# Editing a nanobody against the peptidoglycan transglycosylase RlpA

Target, endolytic peptidoglycan transglycosylase RlpA from Pseudomonadota: MRFAFALFAALLLSACASQGKVDPQGYRAEGQASWYGARHHGRKTASGERFDQHALTAAHRQLPFGTRVQVTNLRNGKRVAVRINDRGPYSRGRLIDVSKAAAEQLDMLTSGTAQVRIETLRD

Starting nanobody (VHH, 117 residues): QWQLVESGGGLVQAGGSLRLSCTASGFTFIIPGMGWYRQTAGNEREWVAFIYSSGTIDYADSVKGRFTISRDNAKNTVYLQMNSLKPEDTAVYYCAALVRDYTDNSWGQGTPVTVSS

The two are predicted to dock like this:
């Protein structure tokens, strides 16, 4: 449980110890998006920032706050970049909740939800 | 480079009206959303009104029925008609443009509005 084996085990333990967050580099996922707007406007998000429904922001369970992601609506191909500033959603199959501003650009206000792909962006 | 230029602020008596305008220059496309925020000393900037290029409009509850937002998409210009002004409307008014993914990516320098009783 020679030095090389112990190093490998330590790397695995480090990955487990980082539960609740994911490495944003190269992150990609698909799932359902929804949006939230006026009822939530001005409430404090998990990042401590207040929610502004007219800003391009989103909630994600595990991506670090400040992470920028491109959201692609898979039905119509529309795209928008958002910054993660909140936690959730926690329902099965729900990937991301976007601001009203983002939902407007994704053309998903009326449907309330969309199947999306998200991909982290480099600045 | 792009910039926002606000105008139309000033001093007005309660019950009066002002029209703010903001032109976004340096863009080659219609800005997806433009709007107005305001700030008083010691407080966070608060949203007032927002209009999208699609025509969707939202107002803060405190200004509904008194303020009207409109835009000229070809000029990337947004207007705020402020009627029935109250002393509580006294603030610095900031134009905002929703260009990409920024909550704060485009703010004007602000135009002061003072409503005297």
């Amino acid at each position: 449980m020679r030095f090389a084996f112990a190093l490998f085990a330590a790397l695995l333990l480090s990955a487990c110890a980082s539960q609740g967050k994911v490495d944003p580099q190269g992150y990609r996922a698909e799932g359902q998006a929804s949006w939230y707007g006026a009822r939530h406007h001005g409430r404090k998000t998990a990042s401590g920032e207040r929610f502004d429904q007219h800003a391009l922001t989103a909630a994600h369970r595990q991506l670090p706050f400040g992470t920028r992601v491109q959201v692609t609506n898979l039905r119509n191909g529309k795209r928008v970049a958002v910054r993660i500033n909140d936690r959730g959603p926690y329902s099965r199959g729900r990937l991301i909740d976007v601001s009203k501003a983002a939902a407007e650009q994704l053309d998903m206000l009326t449907s309330g939800t969309a199947q999306v792909r998200i991909e982290t962006l480099r600045d | 480079q792009w910039q926002l230029v606000e105008s139309g602020g000033g001093l007005v008596q309660a019950g009066g009206s002002l029209r703010l305008s903001c032109t976004a220059s340096g863009f080659t496309f219609i800005i997806p959303g433009m709007g107005w925020y305001r700030q008083t000393a010691g407080n966070e900037r608060e949203w007032v009104a927002f209009i999208y290029s699609s025509g969707t409009i939202d107002y803060a509850d405190s200004v509904k029925g008194r303020f009207t937002i409109s835009r000229d998409n070809a000029k990337n210009t947004v207007y705020l008609q402020m009627n029935s002004l109250k002393p509580e409307d006294t603030a610095v008014y900031y134009c905002a443009a929703l260009v990409r993914d920024y909550t704060d990516n485009s703010w004007g320098q602000g135009t002061p509005v003072t409503v005297s009783s």

The site centred on target Asp52, His54 and Leu56 in a loop, and Lys100, Ala101, Glu104 and Gln105 in a helix. The binder met it with its framework and all three complementarity-determining regions (CDRs). Numbering is sequential along each chain and follows no antibody scheme.

The structures and the binding outcomes drawn from them were all computed, not measured. Each edit was made to the running best, initially the starting nanobody.

## Design 1: p.Arg100Leu

Against the target, p.Arg100Leu made for an essentially unchanged binder in the prediction. In CDR3, arginine had only grazed target Gln105, whereas leucine packed against it. That extra packing brought no evident benefit, and the starting nanobody remained the running best.

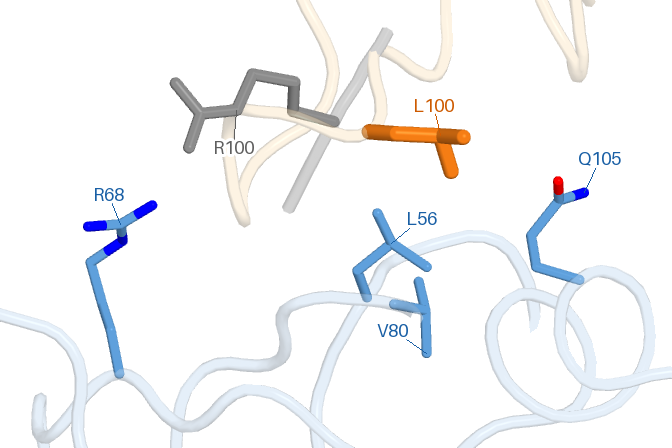
The p.Arg100Leu edit, with the old side chain gray, the new one orange, and target Leu56, Arg68, Val80 and Gln105 blue. Here and below, any dashes link polar atoms that lie close in one sampled model; the text goes by what most predictions agree on, which may be fewer bonds.

## Design 2: p.Asp104Arg

My read on p.Asp104Arg was probably no real difference in predicted affinity. The CDR3 aspartate had no consistent partner, while arginine formed a salt bridge with target Glu49 and lay against target Ala55. Binder Thr56 lost its hydrogen bond to target Glu104, which may have cancelled any gain. The edit was dropped.

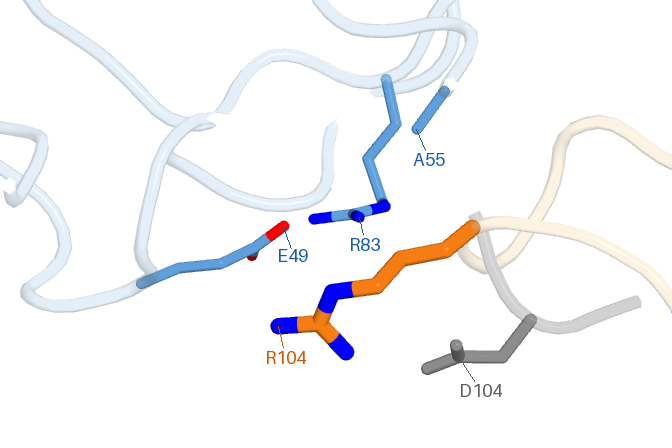
The p.Asp104Arg edit with target Glu49, Ala55 and Arg83.

## Design 3: p.Tyr52Asn

As modelled, p.Tyr52Asn left the binder holding the target far less tightly. The CDR2 tyrosine had hydrogen-bonded to target His54 and packed against target His54, Ala101 and Glu104. With asparagine, the binder could not be placed reliably. A short amide presumably could not span loop and helix as the ring had, and tyrosine stayed.

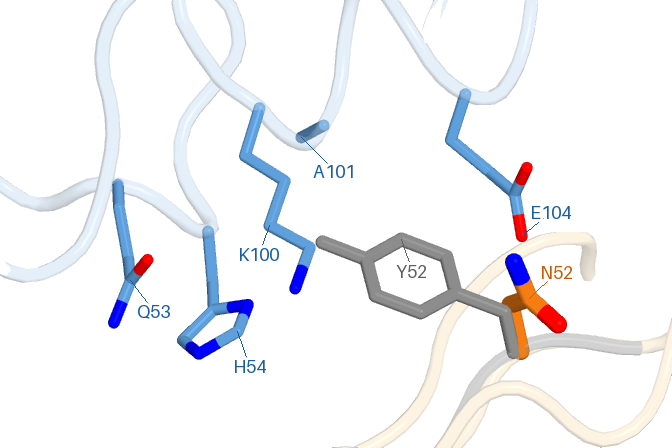
The p.Tyr52Asn variant laid onto the earlier pose, with target His54, Ala101 and Glu104.

## Design 4: p.Asn105Arg

The p.Asn105Arg edit made for a better predicted binder. The CDR3 asparagine had made no lasting contact. Arginine formed a salt bridge with target Asp52 and rested against target Ala55, suggesting that a long, positive side chain suited this acidic spot. This design became the running best.

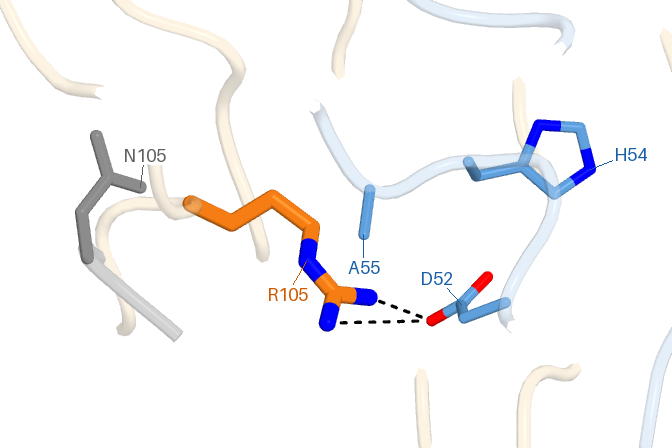
The p.Asn105Arg edit with target Asp52, His54 and Ala55.

## Design 5: p.Arg105Pro

I read p.Arg105Pro as a large loss in predicted affinity. Proline gave up the salt bridge to target Asp52 and only brushed target Ala55. Besides removing the charge, its ring may have constrained the CDR3 backbone. Arginine was retained.

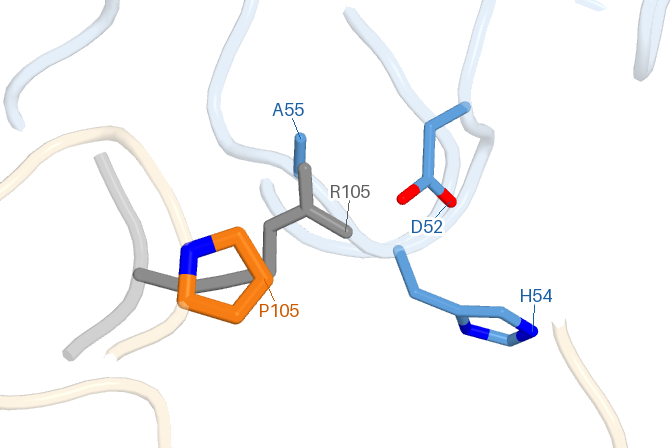
The p.Arg105Pro edit with target Asp52, His54 and Ala55.

## Design 6: p.Leu98Glu

With p.Leu98Glu, the binder was expected to bind far less tightly. The CDR3 leucine had packed against target Leu56, but glutamate merely skimmed target His54, Ala55, Leu56 and Gln105. A salt bridge that binder Asp104 made with target Arg83 in the running best also disappeared. A charge probably suited this hydrophobic contact poorly, and the edit was discarded.

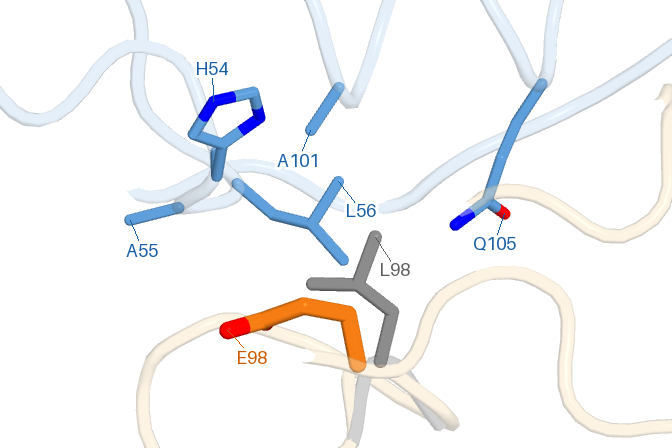
The p.Leu98Glu edit with target His54, Ala55, Leu56 and Gln105.

## Design 7: p.Leu98Lys

Against the target, p.Leu98Lys made for a far worse binder in the prediction. Replacing the leucine that met target Leu56 left the binding geometry uncertain. Since both charges had fared badly, the likely requirement was a nonpolar side chain. Leucine stayed.

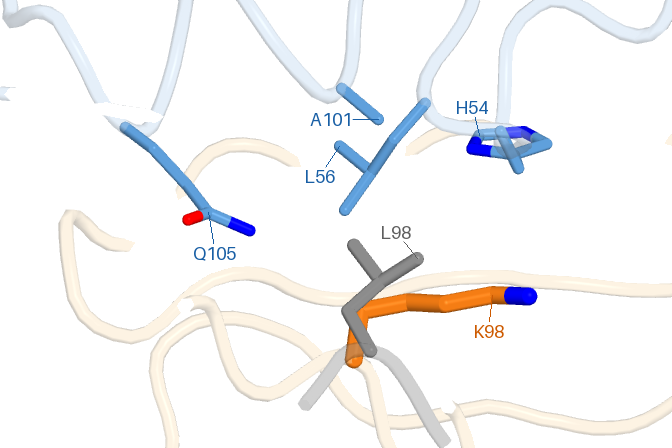
The p.Leu98Lys edit with target His54, Leu56, Ala101 and Gln105.

## Design 8: p.Pro32Tyr

My read on p.Pro32Tyr was a loss in computed affinity. The CDR1 proline had rested on target Gln105. The binder now took a different pose, in which tyrosine hydrogen-bonded to target Tyr90 and the backbone of target Arg61, and packed against target Arg87. The ring may have fitted the original arrangement poorly. Despite its new contacts, the edit was dropped.

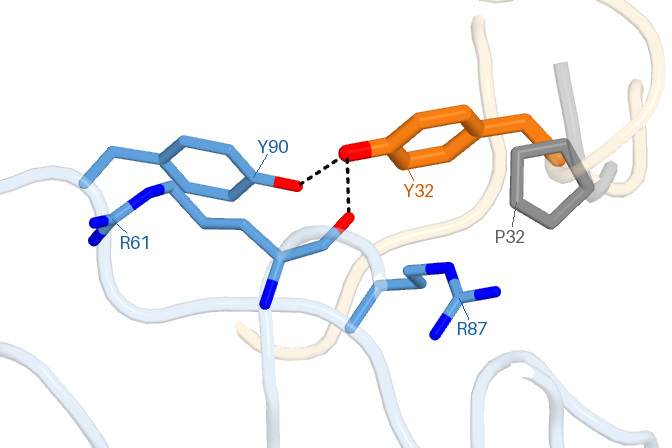
The p.Pro32Tyr edit, with the old binder laid onto the new pose beside target Arg61, Arg87 and Tyr90.

## Design 9: p.Pro32Trp

In the model, p.Pro32Trp left the binder binding much more weakly. No trustworthy arrangement emerged once tryptophan replaced the proline next to target Gln105. Together with the tyrosine result, this suggested too little room for an aromatic ring. The running best was unchanged.

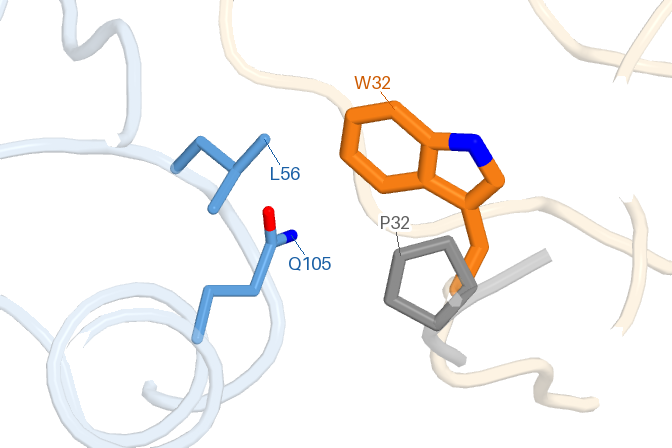
The p.Pro32Trp variant laid onto the earlier pose, with target Leu56 and Gln105.

## Design 10: p.Arg105Val

The p.Arg105Val edit made for a far worse predicted binder. Valine packed against target His54 and Ala55 but could not pair with target Asp52. Binder Thr103 gained packing and a backbone-to-backbone hydrogen bond with target Leu56, plus a hydrogen bond to target Arg83. These apparently did not make up for the salt bridge, and arginine was kept.

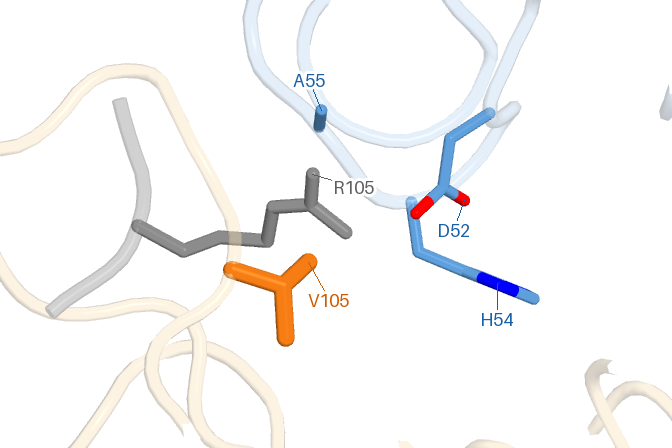
The p.Arg105Val edit with target Asp52, His54 and Ala55.

## Design 11: p.Thr103Tyr

I read p.Thr103Tyr as a loss in predicted affinity. In the running best, this CDR3 threonine lay against target strand residues Arg68, Ala81 and Val82. Tyrosine met target Arg68 and Arg83 instead. The smaller side chain may have nestled closer to the strands, and it was retained.

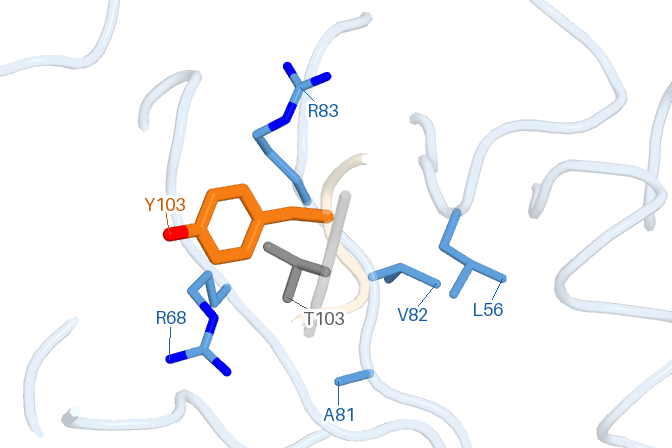
The p.Thr103Tyr edit with target Arg68, Ala81, Val82 and Arg83.

## Design 12: p.Pro32Leu

With p.Pro32Leu, the binder was expected to hold the target more tightly. Leucine packed against target Gln105 as proline had, and binder Asp101 gained a backbone hydrogen bond to target Arg68. A flexible aliphatic side chain perhaps fitted where the aromatic rings had not. The edit joined p.Asn105Arg in the running best.

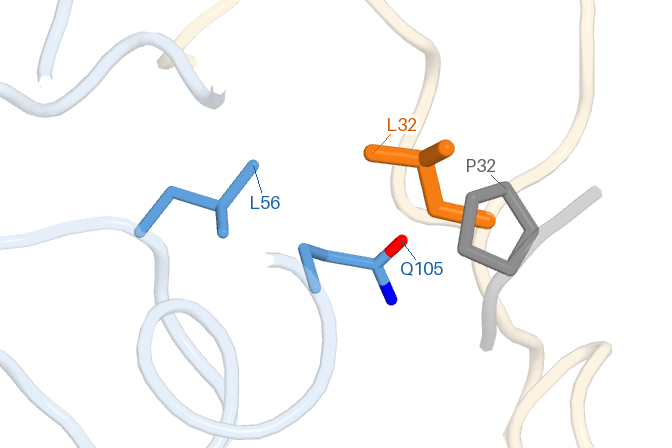
The p.Pro32Leu edit with target Leu56 and Gln105.

## Design 13: p.Phe29Val

Against the target, p.Phe29Val made for much the same binder, as computed. Neither phenylalanine nor valine at this CDR1 position kept up any contact with the target, which probably explained the indifference. The edit was not carried forward.

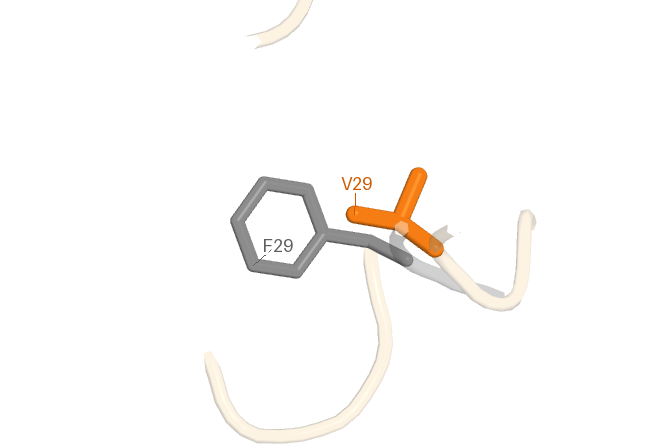
The p.Phe29Val edit, with no target residue close enough to be drawn.

## Design 14: p.Arg105Pro

My read on p.Arg105Pro, now alongside binder Leu32, was a large loss in modelled affinity. Again the salt bridge to target Asp52 vanished, and proline scarcely reached target Ala55. The CDR1 change had apparently not made arginine dispensable, so it stayed.

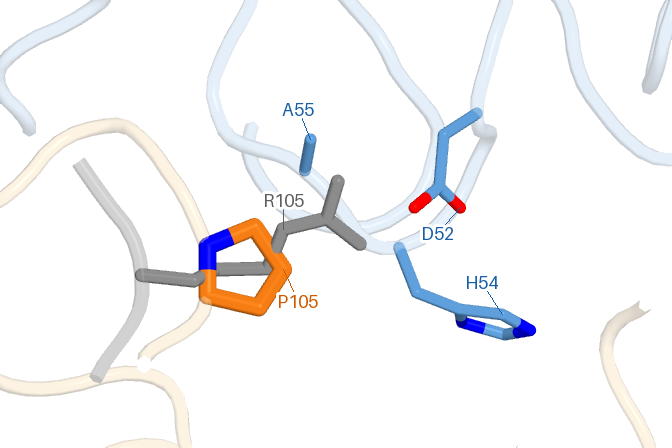
The p.Arg105Pro edit beside target Asp52, His54 and Ala55.

## Design 15: p.Tyr52Leu

As predicted, p.Tyr52Leu left the binder binding far less tightly, and its placement became unreliable. Leucine offered neither tyrosine's hydroxyl for target His54 nor its flat ring for target Ala101 and Glu104. Hydrophobicity alone seemed insufficient, and the edit was discarded.

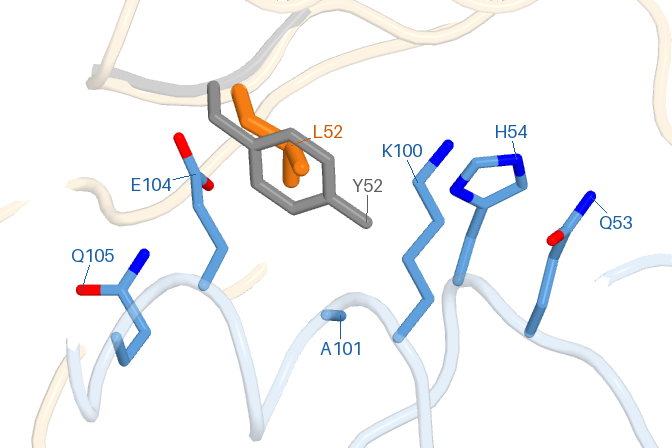
The p.Tyr52Leu edit with target His54, Ala101, Glu104 and Gln105.

## Design 16: p.Tyr52Asn

Applied to the current running best, p.Tyr52Asn made for a far worse predicted binder. Once more, no dependable complex emerged. Binder Leu32 and Arg105 apparently could not compensate for losing the tyrosine between target His54 and the helix. The edit was dropped.

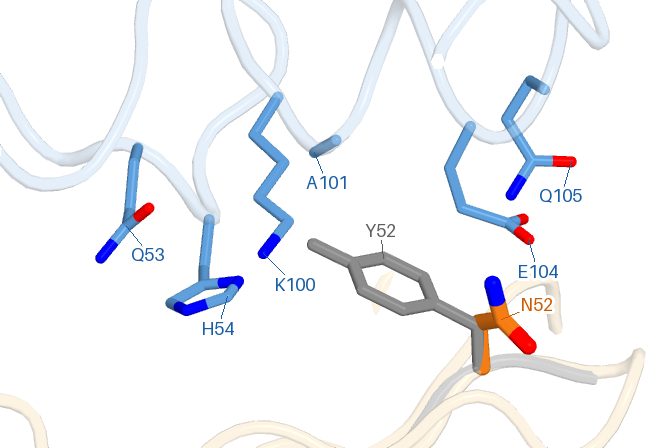
The p.Tyr52Asn variant laid onto the earlier pose, with target His54, Ala101, Glu104 and Gln105.

## Design 17: p.Arg100Leu

I read p.Arg100Leu, now alongside binder Leu32 and Arg105, as a gain in predicted affinity. In the running best, binder Arg100 sat close to target Arg79, another positive charge. Leucine packed against that residue instead, although binder Asp101 lost its backbone hydrogen bond to target Arg68.

Relief of repulsion was the likely cause. The starting nanobody had not shown this pairing of like charges, which could explain why the same edit had been neutral there. This design became the running best.

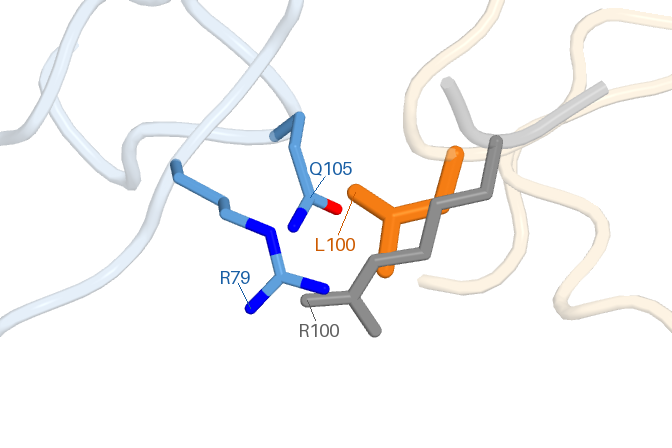
The p.Arg100Leu edit with target Arg79 and Gln105.

## Design 18: p.Tyr52Thr

In the model, p.Tyr52Thr left the binder holding the target far more loosely, with no well-defined placement. Threonine kept a hydroxyl but was probably too short to reproduce tyrosine's contacts with target His54, Ala101 and Glu104. Tyrosine was retained.

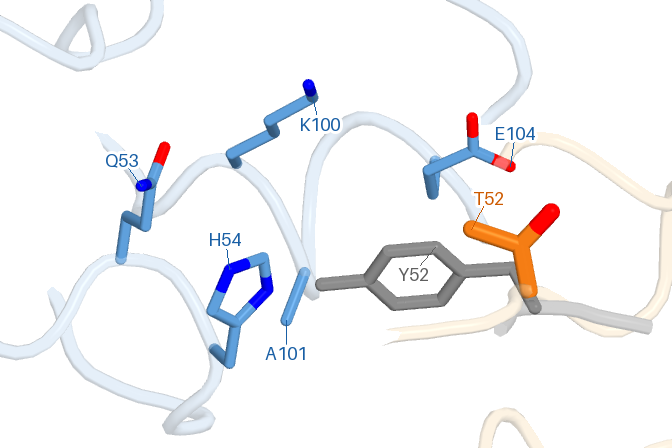
The p.Tyr52Thr variant laid onto the earlier pose, with target His54, Ala101 and Glu104.

## Final design: p.Pro32Leu/p.Arg100Leu/p.Asn105Arg

The overall best was design 17, predicted to bind far better than the starting nanobody and modelled with a confident interface.

Final sequence: QWQLVESGGGLVQAGGSLRLSCTASGFTFIILGMGWYRQTAGNEREWVAFIYSSGTIDYADSVKGRFTISRDNAKNTVYLQMNSLKPEDTAVYYCAALVLDYTDRSWGQGTPVTVSS

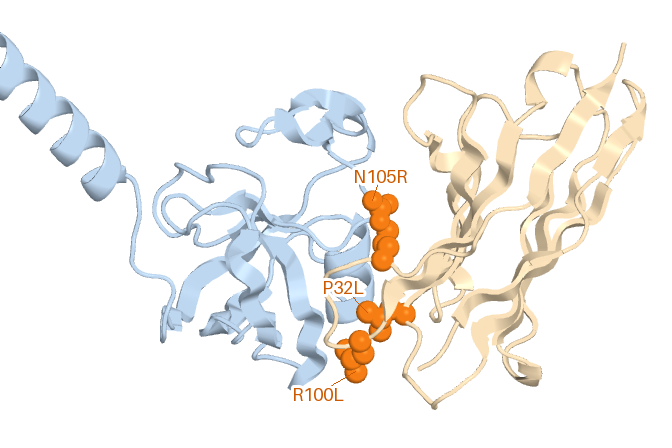
The whole final complex, with the target pale blue, the binder pale orange, and the side chains changed by p.Pro32Leu/p.Arg100Leu/p.Asn105Arg as orange spheres.

## What this target wants from a binder

The predictions most strongly favored tyrosine at binder position 52, spanning target His54 and the helix; nonpolar leucine at 98, against target Leu56; and long, positive arginine at 105, paired with target Asp52. Every replacement tried for these residues brought a large predicted loss.

They also favored aliphatic leucine at binder position 32, against target Gln105, and compact threonine at 103, against the strands. With the other retained edits in place, they preferred uncharged leucine at binder position 100 beside target Arg79, which also formed a salt bridge with binder Asp101 in the final model.

Other contacts persisted but were never tested by an edit. Binder Trp47, Phe50 and Asp58 packed around target His54, and binder Asp58 paired with target Lys100. Hydrogen bonds linked binder Tyr37 to target Asp52, and binder Ser54 and Thr56 to target Glu104.

On the binder, the predictions argued against smaller, nonaromatic residues at 52, either charge at 98, proline or valine at 105, aromatic bulk at 32 or 103, and a positive charge close to target Arg79. New contacts alone did not ensure better predicted binding, and an edit that was neutral in one background could help in another.